# Side-chain substitutions in a minibinder against a Bacillota phosphoesterase

Target, a phosphoesterase from Bacillota (possibly a single domain of it): MKLIIVSDTHLRVERLIHRISEIENVDMILHLGDMVRDANTIAKRLGKKVIEVKGNCDMTGDKIPITRQLIWQNKKILMTHGHEYNVKTSLNRLFYKALESQPDIVLFGHTHMPMQETLGGILFLNPGSATYPREFRMPSFGVLDYINGEIVTDIITF

Starting minibinder, 66 residues: HRARVPDLDPTVAEVLDDYLRYAERQGDTSVDLPELTRFVVPNAPRIAAARAARRAAGDPGFEELN

The two are predicted to dock like this:
Amino acid sequence: MKLIIVSDTHLRVERLIHRISEIENVDMILHLGDMVRDANTIAKRLGKKVIEVKGNCDMTGDKIPITRQLIWQNKKILMTHGHEYNVKTSLNRLFYKALESQPDIVLFGHTHMPMQETLGGILFLNPGSATYPREFRMPSFGVLDYINGEIVTDIITF
Amino acid sequence: HRARVPDLDPTVAEVLDDYLRYAERQGDTSVDLPELTRFVVPNAPRIAAARAARRAAGDPGFEELN
């Protein structure tokens, strides 16, 4: 059973949709914002549930929250686009937030740079940008795979 | 830097060490160790308890996905 983590799709999702369609046992998709409109397109095209938070480029008013705190397979997940924590400059503020709420996993975007790090016993994952990667990187997304009571994470480039 | 915080609770020391090592690898000079310590030290018992109980069901701050 898998969660697909996507971020910073910026209105261009055709390659992403095709690549996700090749993955079996996808439970649902988490979209970290920029742009929430893409979440609806992905959900319709793949026939999968998509849960989203809004990014700094999203103009959805109060309908879509900036942050969500979710439980999946008994794991506590904090998901955010990360712009309110100034993650392009430093992870200090996001790290403090994670220490307050004590998630198992923090999902964030905004930087367009993939990341997988365990900090203070908390897994931090940034899927990178599905469309506009930084620093000569390929487009990417994240995977959380629940196997035999454990979470296995990956960053897939395409 | 371990000598800078000699009597620190092991949970606090691990948290500080993990983040400081990460910040150093990234070249991040914005980490304010006194500020980080001032946040982590008074929260250490809660952090330790939460890390021990992390898989507890029914956390009021988190919503179940189905």

The site combined a target helix, bearing Leu91, Asn92, Phe95, Tyr96 and Leu99, with a strand bearing Met115, Glu117 and Leu119 and leading into Gly120. Helix 1 of the binder spanned both elements, while helix 2 lay against the target helix. The binder's C-terminal tail paired, backbone to backbone, with target Gln69 and Ile71.

All structures and effects on binding were computed, and none was measured in an assay. Each design was made from, and compared with, the best design up to that point, termed the incumbent.

## Helix 1 and the connecting loop

Design 1 combined Asp18→Ser in helix 1 with Ser30→Thr in the loop between the helices. Asp18 had hydrogen-bonded to the backbone of target Gly120, and the backbone of Ser30 to target Asn92. The pair was expected to enhance affinity greatly, and the design became the incumbent. Ser18 kept the bond to Gly120, Thr30 bonded to target Ser90 and Asn92, and binder Leu65 lost contact with target Ile51. Removing a charge beside the target backbone may have helped, as may the loop's added hydrogen bonding, but neither substitution was examined alone.

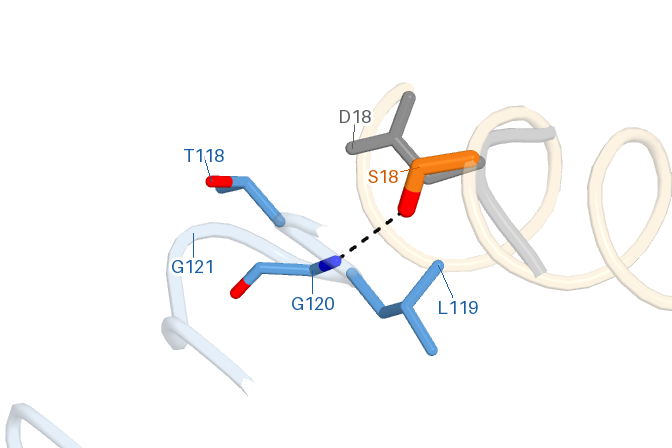
Asp18→Ser near target Thr118, Leu119 and Gly120, with the old side chain in gray, the new one in orange and target residues in blue. Dashes in these pictures mark polar contacts in a single prediction; the description keeps to bonds found in a majority of the models.

Design 2 introduced Tyr19→His and Arg25→Tyr in helix 1, and Val31→Phe in the loop. Tyr19 had rested against target Leu91, Asn92, Phe95 and Leu119 and hydrogen-bonded to the side chain and backbone of Asn92. Arg25 had formed a salt bridge with target Glu117, and Val31 had only grazed Asn92. The combination was predicted to destabilize the complex severely and was discarded. The binder could not be placed reliably. Losing the tyrosine's reach, losing the salt bridge or crowding the loop could each have contributed.

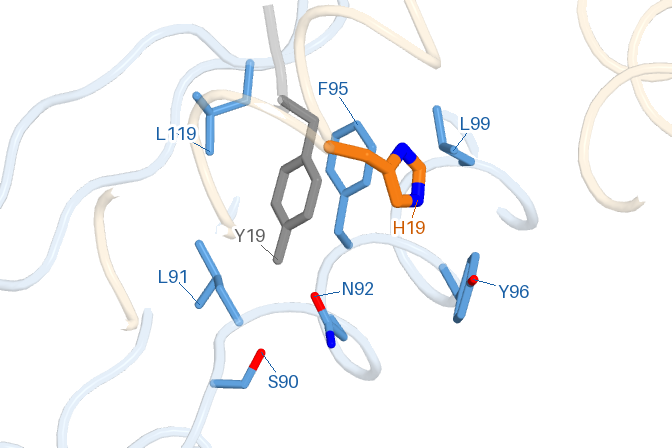
Tyr19→His, overlaid on the earlier pose, with target Leu91, Asn92, Phe95 and Leu119.

Design 3 carried Arg25→Lys, Asp32→Ser and Arg54→Met. Arg25 had paired with target Glu117, and loop residue Asp32 had brushed target Tyr96. Arg54, in helix 2, had hydrogen-bonded to target Gln102 and Pro103 and formed a salt bridge with target Asp104. A large reduction in affinity was expected, and the incumbent stood. No dependable binding arrangement emerged. Methionine cannot reproduce arginine's polar contacts, which offers one explanation, although the other substitutions may also have mattered.

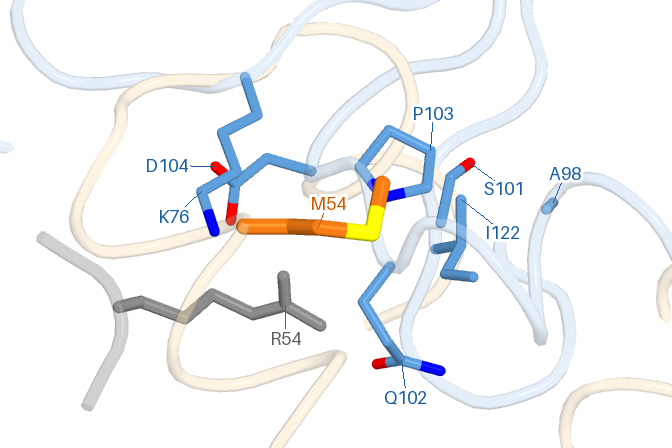
Arg54→Met, overlaid on the earlier pose, with target Gln102, Pro103 and Asp104.

## The tail and the helical contact face

Design 4 made the single tail substitution Leu65→Gln. The leucine had nestled against target Met28, Leu70 and Trp72, with its backbone bonded to that of target Ile71. This change was predicted to stabilize the complex and was carried forward. The pose shifted, and Gln65 lay against target Glu117. Binder Asp59 left target Lys76 for a salt bridge with target Lys75, and binder Pro60 met target Glu150. Binder Asn43 replaced Phe39 against target Leu99, while binder Arg51 lost its bond to target Gly120. A polar residue probably released the tail from its hydrophobic site, so the benefit may have come from the rearrangement more than from glutamine's own contact.

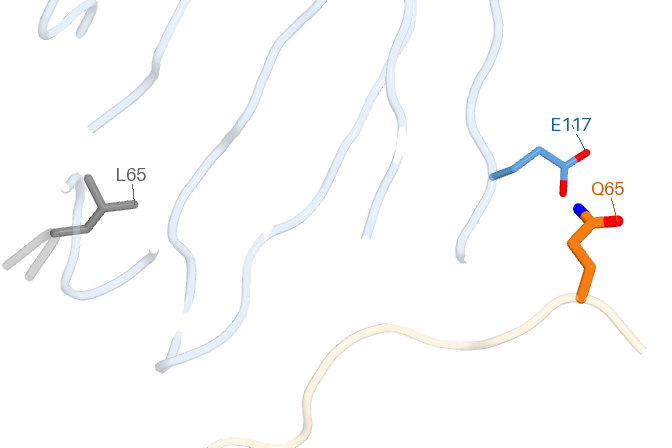
Leu65→Gln beside target Glu117, with the old binder superimposed on the new pose.

In design 5, Phe39→Arg replaced a helix 2 ring that had touched target Tyr96 and Glu100. Expected affinity was essentially unchanged, and the incumbent was retained. Arg39 contacted only Tyr96, and binder Glu35 lost its hydrogen bond to that tyrosine. The long aliphatic portion of arginine apparently served about as well as the ring.

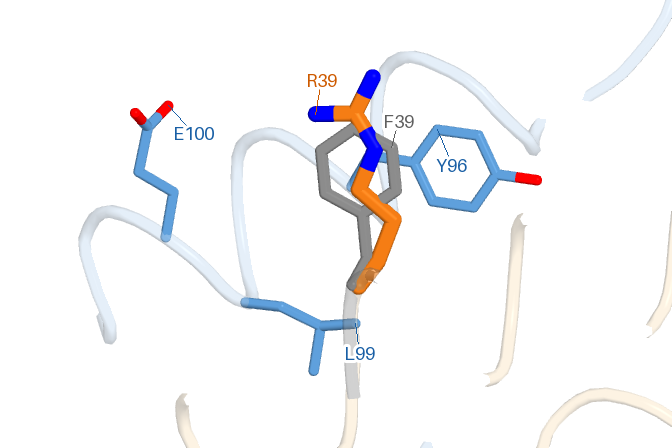
Phe39→Arg with target Tyr96, Leu99 and Glu100.

Design 6 placed Val31→Glu in the connecting loop, where valine had made only marginal contact with target Asn92. The substitution was expected to reduce affinity sharply and was not kept. The binder's position became uncertain, which so minor a contact does not explain. Valine may instead have supported the binder's own fold.

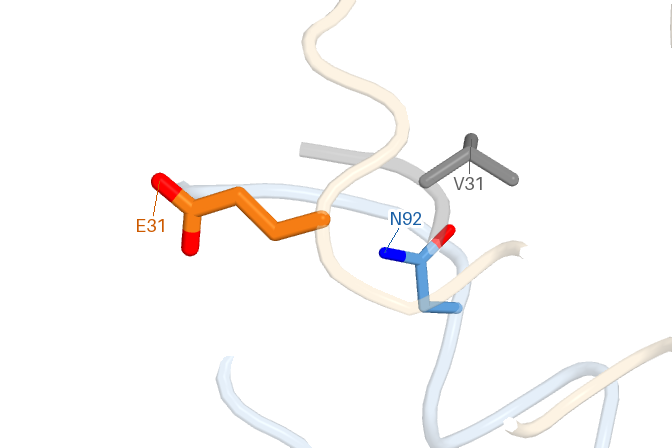
Val31→Glu, overlaid on the earlier pose, near target Asn92.

Design 7 enlarged a helix 2 residue that had scarcely reached target Leu99, through Val40→Phe. Strong destabilization was predicted, so valine stayed. Phe40 did pack against Leu99, as did binder Val15 and Ile47, and binder Ala50 reached target Gln102. However, binder Leu36 lost target Phe95, binder Asn43 lost Leu99, and binder Glu35 lost its bond to target Tyr96. The bulky ring may have altered how helix 2 sat on the target, at a cost the added contacts could not repay.

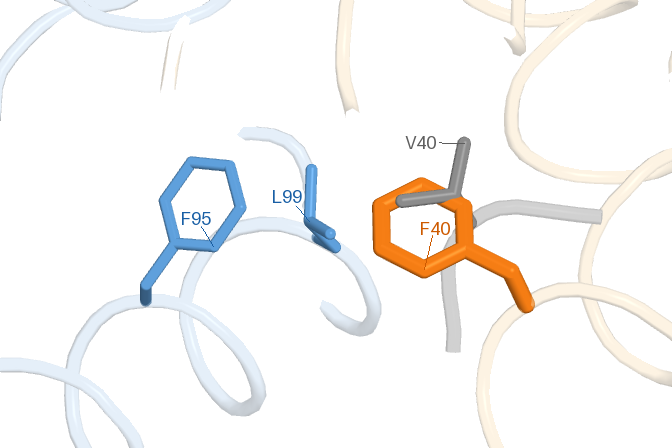
Val40→Phe with target Phe95 and Leu99.

Design 8 introduced Val15→Arg in helix 1, where valine had sat against target Phe95 and Gly120. Affinity was expected to fall steeply, and the incumbent remained. No reliable pose was obtained. A long, charged side chain was probably hard to accommodate in a close, largely nonpolar contact.

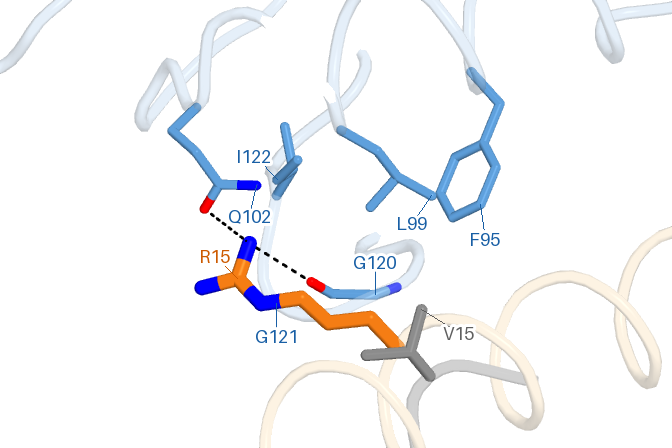
Val15→Arg, overlaid on the earlier pose, with target Phe95, Leu99 and Gly120.

## The C-terminal loop and the aromatic contacts

Design 9 contained Pro60→Ile, at a tail position that had leaned on target Glu150. It was predicted to destabilize the complex and was set aside. Ile60 made no persistent target contact, the pose shifted, and binder Phe62 parted from target Asp104, Ile105 and Thr118. Proline's restricted backbone may have held the tail in a shape that presented Phe62 to this surface.

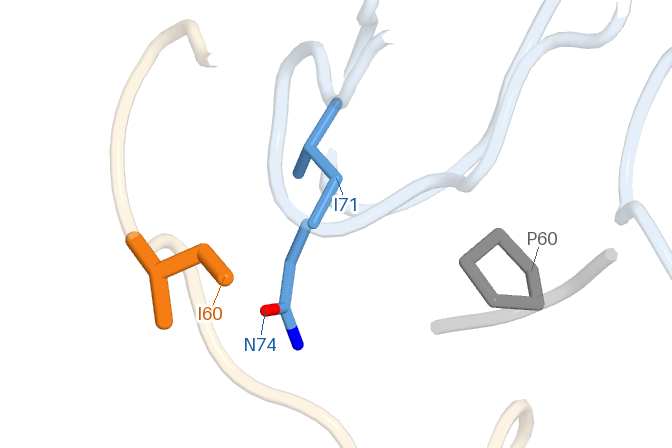
Pro60→Ile with target Ile71 and Asn74, the old binder superimposed on the new pose.

Design 10 combined Tyr19→Arg, Asp28→Lys and Phe62→Arg. Tyr19 had occupied the patch formed by target Leu91, Asn92, Phe95 and Leu119, and loop residue Asp28 had hydrogen-bonded to target Ser90. Phe62 had contacted target Asp104, Ile105, Thr118, Leu123 and Ile151. Together the substitutions were expected to reduce affinity greatly, and none was retained. The binder had no well-defined placement. Putting charges into two largely hydrophobic sites was a plausible cause, but the individual effects could not be separated.

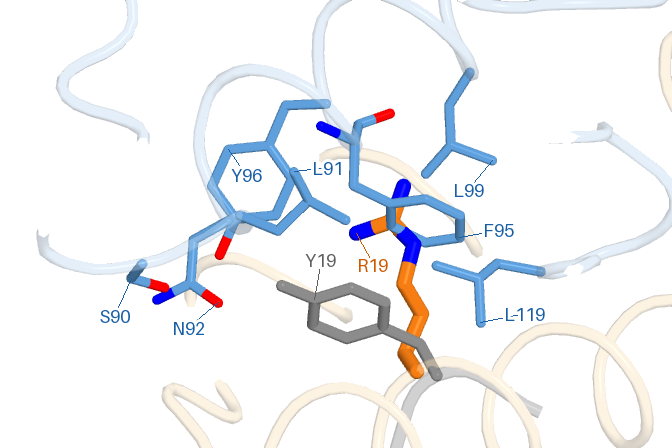
Tyr19→Arg, overlaid on the earlier pose, with target Leu91, Asn92, Phe95 and Leu119.

## Helix 2 along the target helix

Design 11 paired Asp17→Arg with Phe39→Arg. Asp17, in helix 1, had lacked any lasting target contact, whereas Phe39 had touched target Tyr96 and Glu100. Predicted stability stayed about level, and the incumbent was kept. Arg17 likewise did not engage the target, while Arg39 lay on Tyr96 and this time formed a salt bridge with Glu100. Binder Glu35, Asn43 and Glu64 lost contacts with target Tyr96, Leu99 and Gly120, respectively. The bridge may have been worth little, or been offset by these losses.

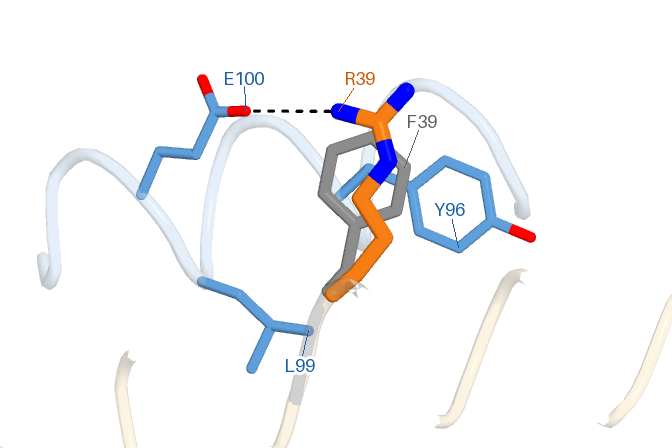
Phe39→Arg beside target Tyr96, Leu99 and Glu100.

Design 12 joined Phe39→Arg to Val41→Glu and Pro42→Ala, all in helix 2. Of the old residues, only Phe39 had consistently touched the target, at Tyr96 and Glu100. The set was expected to enhance affinity, and this design became the incumbent. Arg39 again lay on Tyr96 and bridged to Glu100, while Glu41 and Ala42 made no sustained target contact. Binder Asn43 and Arg46 gained contact with target Glu100, and binder Ala50 with target Gln102. Binder Asp28 and Thr30 lost their bonds to target Ser90, and binder Tyr19 no longer packed against target Asn92, though it kept its hydrogen bonds. Because Phe39→Arg alone had been neutral, the gain probably required one or both of its companions. Replacing a proline within the helix may have let it lie more evenly along the target.

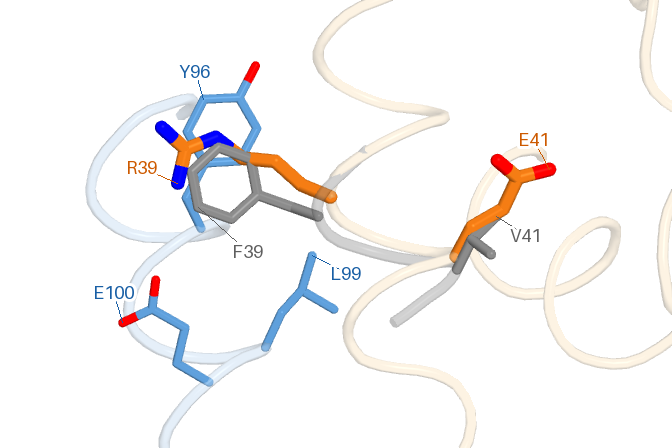
Phe39→Arg and Val41→Glu with target Tyr96, Leu99 and Glu100.

Design 13 introduced Asn43→Arg, where asparagine had rested on target Leu99 and Glu100. No appreciable change in stability was predicted, and the substitution was not adopted. Arg43 kept both contacts and added a hydrogen bond to the Leu99 backbone. Binder Asp28 regained target Ser90 and binder Val40 met Leu99, but binder Arg46 and Ala50 lost their new contacts, and binder Arg54 its salt bridge with target Asp104. Gains and losses appeared to cancel.

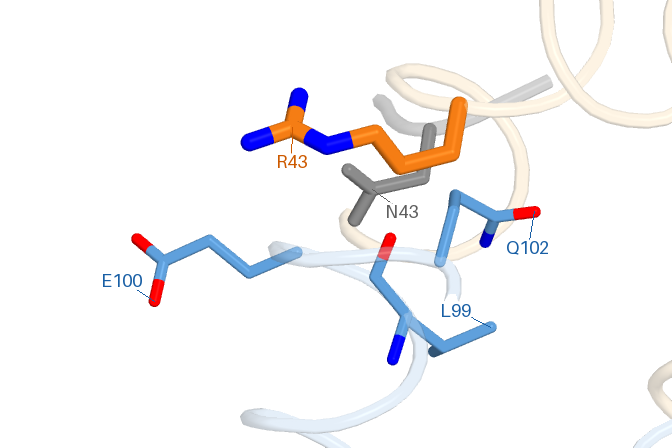
Asn43→Arg with target Leu99, Glu100 and Gln102.

## The strand-side patch and the charged rim

Design 14 comprised Tyr22→Glu in helix 1, with Glu35→Leu and Arg39→Leu in helix 2. Tyr22 had covered target Leu91, Met115, Glu117 and Leu119. Glu35 and Arg39 had both touched target Tyr96, with Arg39 also bridging to target Glu100. The complex was predicted to be greatly destabilized, and the incumbent stood. No trustworthy pose resulted. Glutamate at position 22 would remove a ring from a hydrophobic patch and bring a like charge near Glu117, making it a likely but unisolated cause.

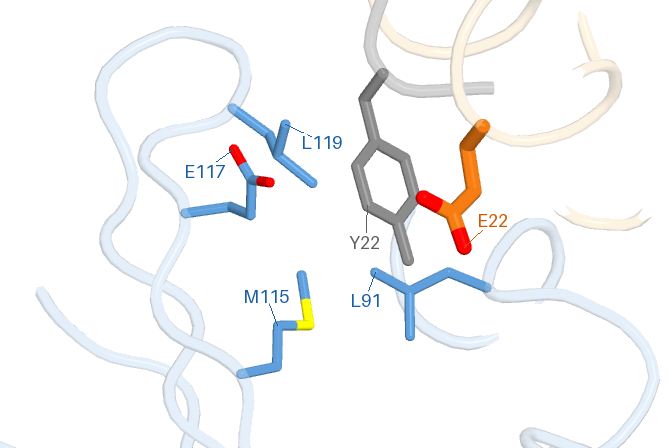
Tyr22→Glu, overlaid on the earlier pose, with target Leu91, Met115, Glu117 and Leu119.

Design 15 lengthened an acidic tail residue through Asp59→Glu. The aspartate had formed a salt bridge with target Lys75 while lying close to the like-charged target Asp104. Affinity was expected to remain much the same, so aspartate was kept. Glu59 preserved both the attraction and the repulsion, which may explain the result. Binder Phe62 lost contact with target Ile105, Thr118 and Leu123 without an evident penalty.

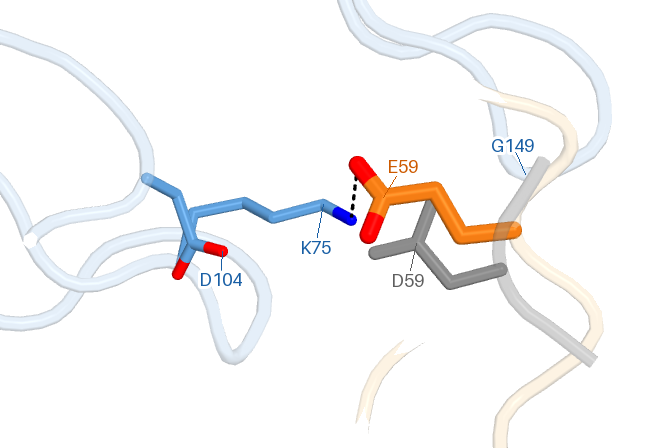
Asp59→Glu with target Lys75 and Asp104.

Design 16 combined Tyr22→Phe with Glu63→Asp. Tyr22 had lain across target Leu91, Met115, Glu117 and Leu119, and the backbone of tail residue Glu63 had bonded to target Thr118. The pair was predicted to leave stability about where it was, and was not carried forward. Both new residues reproduced the old contacts. This suggested that position 22 relied on its ring more than its hydroxyl, and position 63 mainly on its backbone.

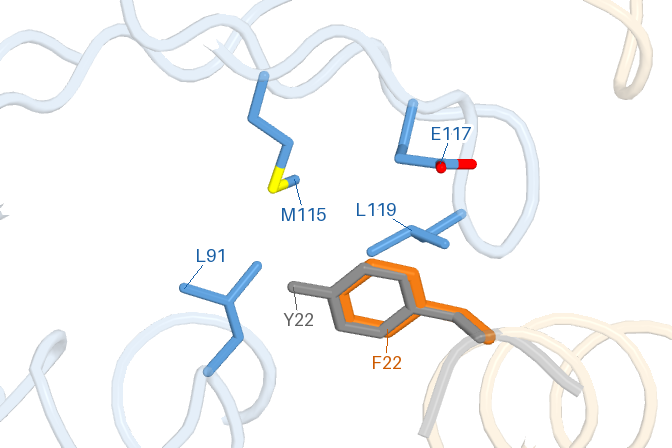
Tyr22→Phe with target Leu91, Met115, Glu117 and Leu119.

Design 17 introduced Arg39→Gln, replacing the residue that had rested on target Tyr96 and paired with target Glu100. Expected affinity was comparable, and arginine was retained. Gln39 still touched Tyr96, but the salt bridge disappeared, as did the contact of binder Asn43 with Glu100. Phenylalanine, arginine and glutamine all reached Tyr96, and charge at this position appeared dispensable.

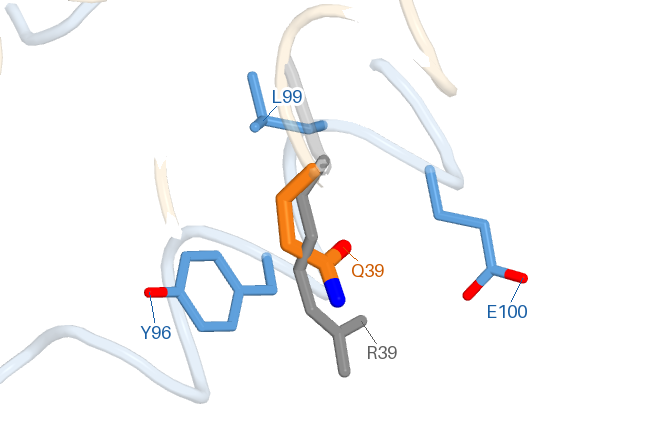
Arg39→Gln with target Tyr96, Leu99 and Glu100.

## The interface as a whole

Design 12 was the best overall, carrying Asp18→Ser, Ser30→Thr, Phe39→Arg, Val41→Glu, Pro42→Ala and Leu65→Gln. Its interface was modelled with confidence, and its affinity was expected to be greatly enhanced over that of the starting design.

Final minibinder: HRARVPDLDPTVAEVLDSYLRYAERQGDTTVDLPELTRRVEANAPRIAAARAARRAAGDPGFEEQN

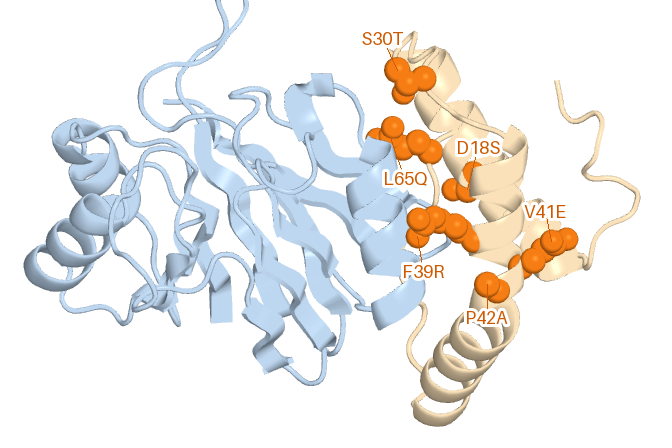
The whole final complex, with the target in pale blue, the binder in pale orange and side chains that differ from the start as orange spheres.

The predictions favored a binder that covered target Leu91, Phe95, Met115 and Leu119 with hydrophobic side chains. These were a compact residue at position 15, a tyrosine at 19 that also bonded to target Asn92, either tyrosine or phenylalanine at 22, and Leu36, which was never varied. Around them, the favored designs had small polar residues at 18 and 30, and arginines at 25 and 54 facing target Glu117 and Asp104, although none of these was changed in isolation. Position 39 accepted varied side chains against target Tyr96, and helix 2 fared best with Arg39, Glu41 and Ala42 together. In the tail, the predictions preferred glutamine to leucine at 65 and proline to isoleucine at 60, with either acidic residue at 59 opposite target Lys75.

The predictions disfavored charged residues at binder positions 15 and 31, a bulky ring at 40, and combinations that replaced the aromatic residues at 19, 22 or 62 with charges. An extra salt bridge or hydrogen bond near target Leu99 and Glu100 was not, by itself, expected to enhance affinity.